# Reading the interface of a FlgN minibinder

The binder covers a largely helical surface of the flagellar protein FlgN, where leucines, isoleucines, valines and methionines lie among charged side chains. It is a 63-residue minibinder with two helices and a tail.

Target sequence: MDASVCHDLLERILAEETRALTELEAQLEREYDALAKQDVAALDESADVRAWQLTRLIQLERERQHACATYGYPADIRGLAALLDWCDPTRKLIDHYQDRVARAIRCRDYNSRNAALVNARMGRIESMLGALSADSASARVYGRDGATRANSSGRLLNAEA

Starting binder: MTPEEIVEASRAYARGLLRAERIRRRFEEDPEPPTPEEAARVEAFLERLARARAALRIDRYLG

Every structure here is a model, and every gain, loss or unchanged outcome is estimated by computation rather than measured. Each design is made from the current lead and compared with it, beginning with the starting binder.

## R53Y

Binder R53, in the second helix, hydrogen-bonds to target N119. Tyrosine here is predicted to be damaging. The model cannot place this variant reliably, but a rigid ring may fit poorly where a flexible chain lay.

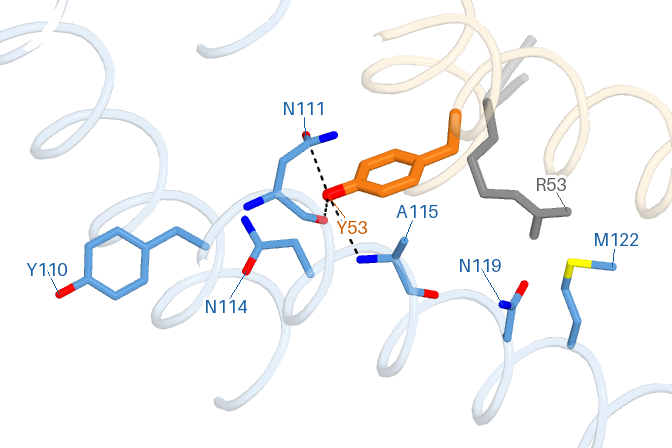
R53Y beside target N119 and M122, with the old side chain gray, the new one orange and target residues blue. Dashes in these pictures mark polar contacts in a single prediction; a bond that most other predictions lack is treated as absent in the text.

## R25Q/E28Q/L46S/Y61F

Binder R25 grazes target Q38, while binder E28 pairs with target R124 and touches M128. Binder L46 rests on target M122, I125 and E126, and binder Y61 on target I58.

The modelled interface deteriorates sharply, leaving no dependable pose. Losing a salt bridge or shrinking a hydrophobic side chain could each contribute.

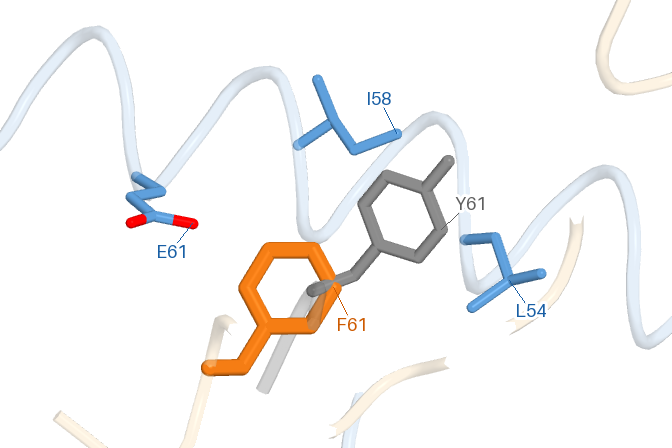
Y61F near target L54, I58 and E61, with the variant laid onto the earlier pose.

## R41Q

Binder R41, in the second helix, has no stable contact with FlgN. The substitution is predicted to be neutral, and the lead stands. Glutamine only brushes target L157, suggesting a peripheral position, although binder E21 loses its hydrogen bond to target Q38.

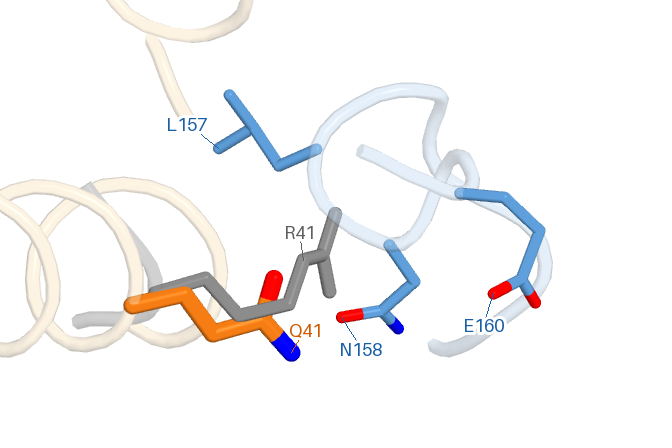
R41Q near target L157, N158 and E160.

## M1Q/A14L/P31K/L62I

Binder M1 and P31 skim target R62 and L132, respectively, and binder A14 meets target A47. In the tail, binder L62 contacts target A104 and R108 and makes a backbone hydrogen bond to R100.

These substitutions are predicted to destabilize the complex. The binder's placement becomes uncertain, so the contacts offer no explanation.

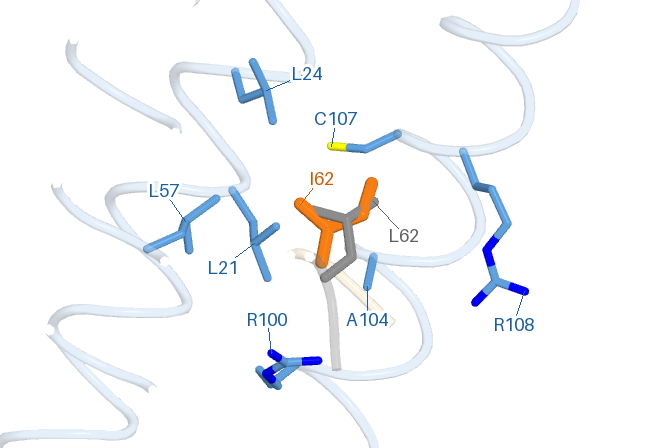
L62I among target L57, R100, A104 and R108.

## A39Y/L49F

In the binder's second helix, A39 touches target L129 and L49 touches target M122. The two aromatic replacements are predicted to be tolerated, without displacing the lead.

The tyrosine additionally reaches target S133, and the phenylalanine target V118. As the pose shifts, binder Y13 gains a hydrogen bond to target E31, but binder E21 loses its salt bridge to target R121. Gains and losses may roughly cancel.

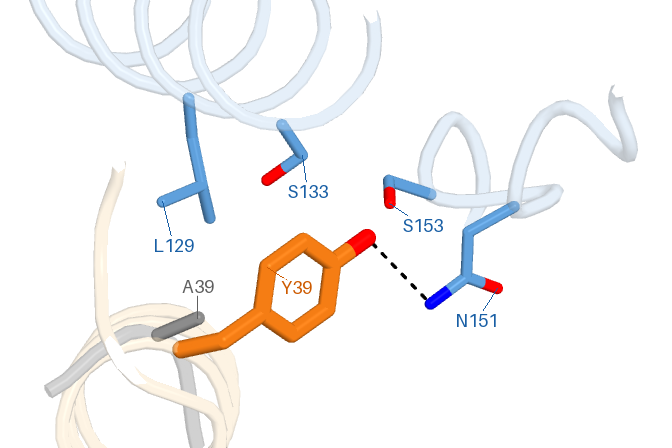
A39Y beside target L129 and S133.

## E21D/L46E

Binder E21 hydrogen-bonds to target Q38 and pairs with R121, while binder L46 lies against target M122, I125 and E126. This combination is predicted to be strongly deleterious.

No trustworthy pose emerges. Aspartate may be too short for its partners, and glutamate would bring negative charge to a hydrophobic patch bordered by an acidic residue.

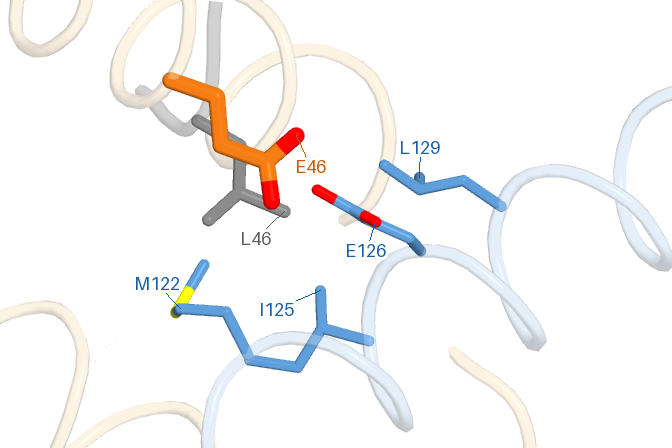
L46E near target M122, I125, E126 and L129.

## L46F

Here binder L46 changes alone, at its contact with target M122, I125 and E126. Phenylalanine is predicted to destabilize the complex severely.

Without a reliable pose the reason is an inference, but hydrophobicity alone seems insufficient. The site may need leucine's size and shape, which also fits the serine and glutamate designs.

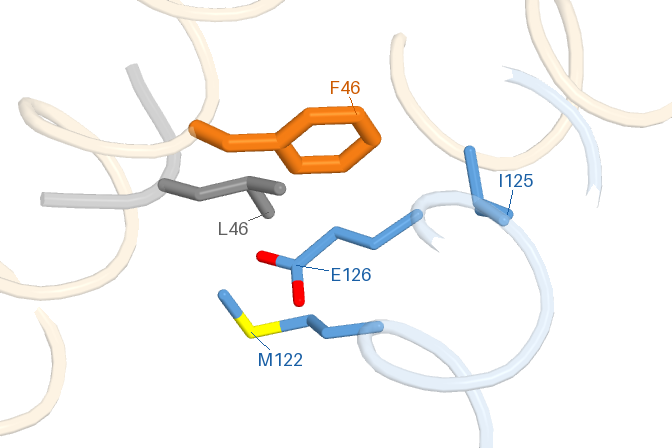
L46F against target M122, I125 and E126.

## R53M

Binder R53, the hydrogen-bond partner of target N119, now becomes methionine. The modelled interface improves, and this design becomes the current lead.

Methionine gives up that bond and settles against target A115, V118 and M122. The pose shifts, and binder Y13 gains contacts with target E31 and V118. A flexible, unbranched, nonpolar chain probably suits this patch better than charged arginine or rigid tyrosine.

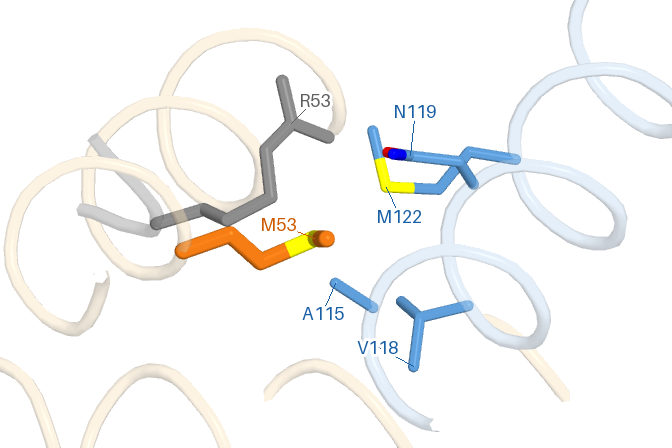
R53M among target A115, V118, N119 and M122.

## P3T/S10M/M53Y/D59N

Binder P3 touches target T55, binder S10 target A47, and binder D59 target R108. Binder M53 covers target A115, V118 and M122.

The set is predicted to be highly damaging, and the docking is uncertain. Tyrosine at 53 is a suspect given its earlier result, though the other substitutions may contribute.

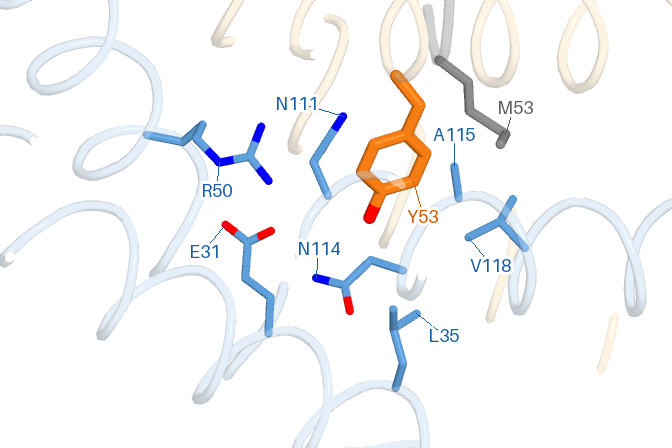
M53Y near target N111, A115 and V118.

## S10P/L49Q

Binder S10 meets target A47 from the first helix, and binder L49 meets target M122 from the second. Together the substitutions are predicted to be deleterious.

Both contacts survive, and proline also reaches target A51. However, binder P3 and I6 lose target T55 and L54, respectively. Proline may distort the helix, while glutamine is a more polar partner for methionine.

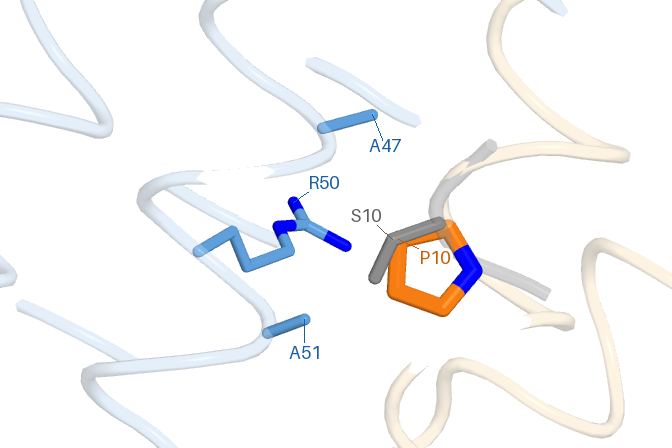
S10P beside target A47, R50 and A51.

## G63S

The binder's terminal G63 makes only glancing contact with target I77 and R100. Serine is predicted to be neutral and is not kept. It hydrogen-bonds to target E61 and, through the backbone, to Y97. Such bonds at a chain end may add little because water competes for them.

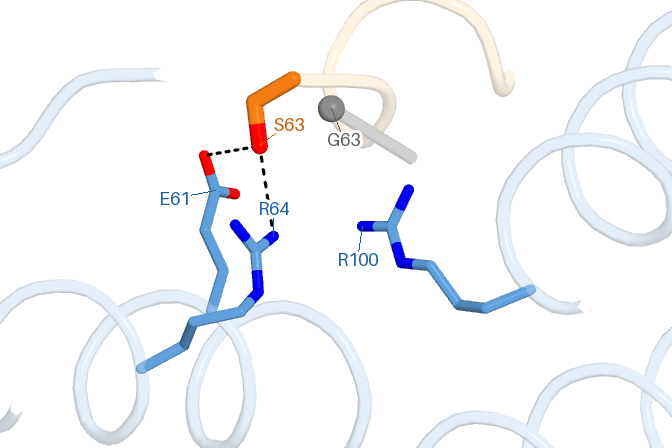
G63S near target E61, R64 and R100.

## A20L/E43R

Binder A20 scarcely reaches target I125, and binder E43 leans on target L129. This pair is predicted to be advantageous, and both substitutions join the current lead.

Leucine contacts target M122 and I125, while arginine keeps L129 and hydrogen-bonds to S133. Fuller hydrophobic coverage and a positive charge near target E126 could both help, but neither substitution is tested alone.

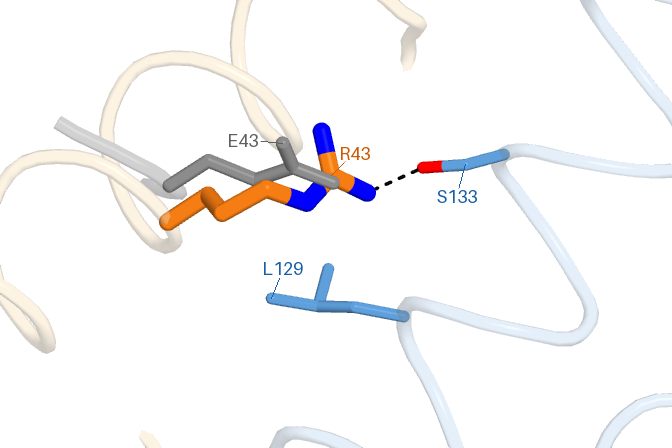
E43R beside target L129 and S133.

## M53L/L56A

Binder M53 now contacts target A115 and V118. Binder L56 lies along target R50 and makes a backbone hydrogen bond to N111. With both replaced, the modelled interface deteriorates greatly.

Leucine at 53 retains only target V118, alanine makes no lasting contact, and binder I58 loses target C107 and R108. The shorter side chains may leave the helix end and tail poorly anchored.

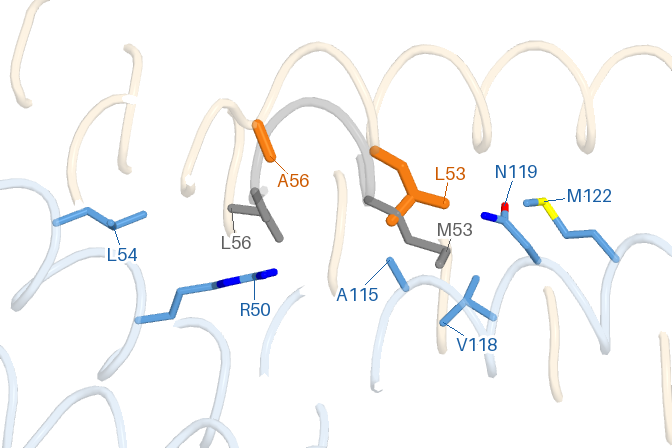
M53L/L56A near target R50, A115 and V118.

## I6V/S10V/D59E/L62V

Binder I6 contacts target A51, L54 and I58, and binder S10 touches target A51. In the tail, binder D59 grazes target R108 and binder L62 meets target A104. The combination is predicted to be beneficial, and all four substitutions carry forward.

In a shifted pose, binder V6 keeps target L54 and I58, while binder V10 spans target A47, R50 and A51. Binder E59 rests against target R108, and binder V62 adds target L57. Compact nonpolar side chains may seat the binder more snugly, though the credit cannot be divided.

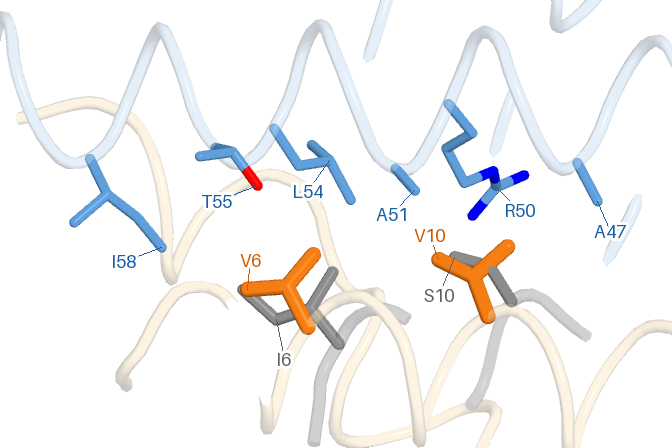
I6V/S10V along target A47, R50, A51, L54 and I58.

## Y13N/Y61D

Binder Y13 lies against and hydrogen-bonds to target E31, and binder Y61 covers target L54, L57 and I58. Replacing both is predicted to be severely damaging.

Asparagine holds no consistent contact, and aspartate only brushes target V101 and A104. These short polar residues probably cannot replace the rings' reach and nonpolar surface.

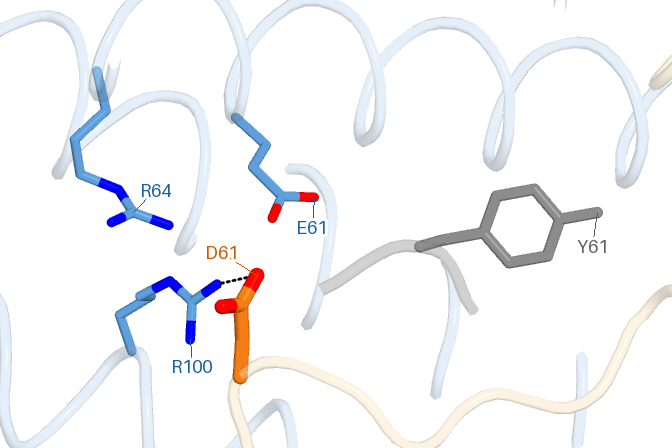
Y61D near target E61, R64 and R100, with the old binder laid onto the new pose.

## Y13Q/F27L/E38A/V42I

Binder Y13 bonds to target E31, and binder F27 spans target M128, L129 and L132. Binder V42 touches target L129, while binder E38 has no regular partner. The group is predicted to destabilize the complex, so the lead stands.

Glutamine bonds to target R50 instead of E31, and leucine misses target L132. Isoleucine keeps target L129, and alanine remains out of contact. Losing the aromatic rings is a plausible cause, though it is not isolated.

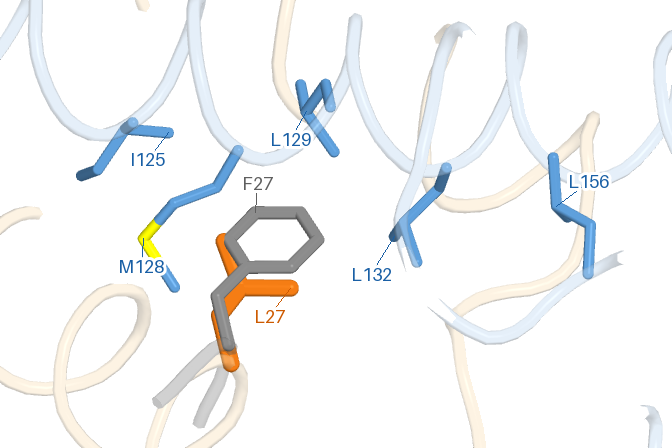
F27L beside target M128, L129 and L132.

## The best design

The best design carries I6V/S10V/A20L/E43R/R53M/D59E/L62V. It is predicted to be far better than the start, with a confidently modelled interface.

Final binder: MTPEEVVEAVRAYARGLLRLERIRRRFEEDPEPPTPEEAARVRAFLERLARAMAALRIERYVG

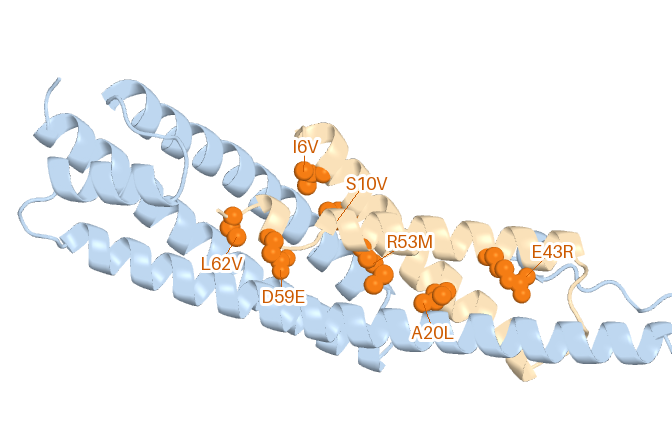
The final complex, with the target pale blue, the binder pale orange and side chains differing from the start as orange spheres.

## What FlgN wants from a binder

The predictions favor well-fitted hydrophobic coverage of the target helix running from A115 to L132. The clearest evidence supports binder leucine at 46 and flexible methionine at 53, with L20 and F27 extending that coverage.

On the target surface from A47 to I58, the favored design has compact valines at binder positions 6, 10 and 62, leucine at 56 and tyrosine at 61. Binder Y13 reaches target E31, and complementary charges pair binder E28 with target R124 and binder R43 with target E126. These preferences are less certain because they come from combined substitutions.

The predictions argue against phenylalanine at binder position 46 and tyrosine at 53. More tentatively, they disfavor polar residues at 46, proline at 10, and smaller side chains at 13, 27, 56 and 61. Extra hydrogen bonds at the end of the tail bring no clear predicted benefit.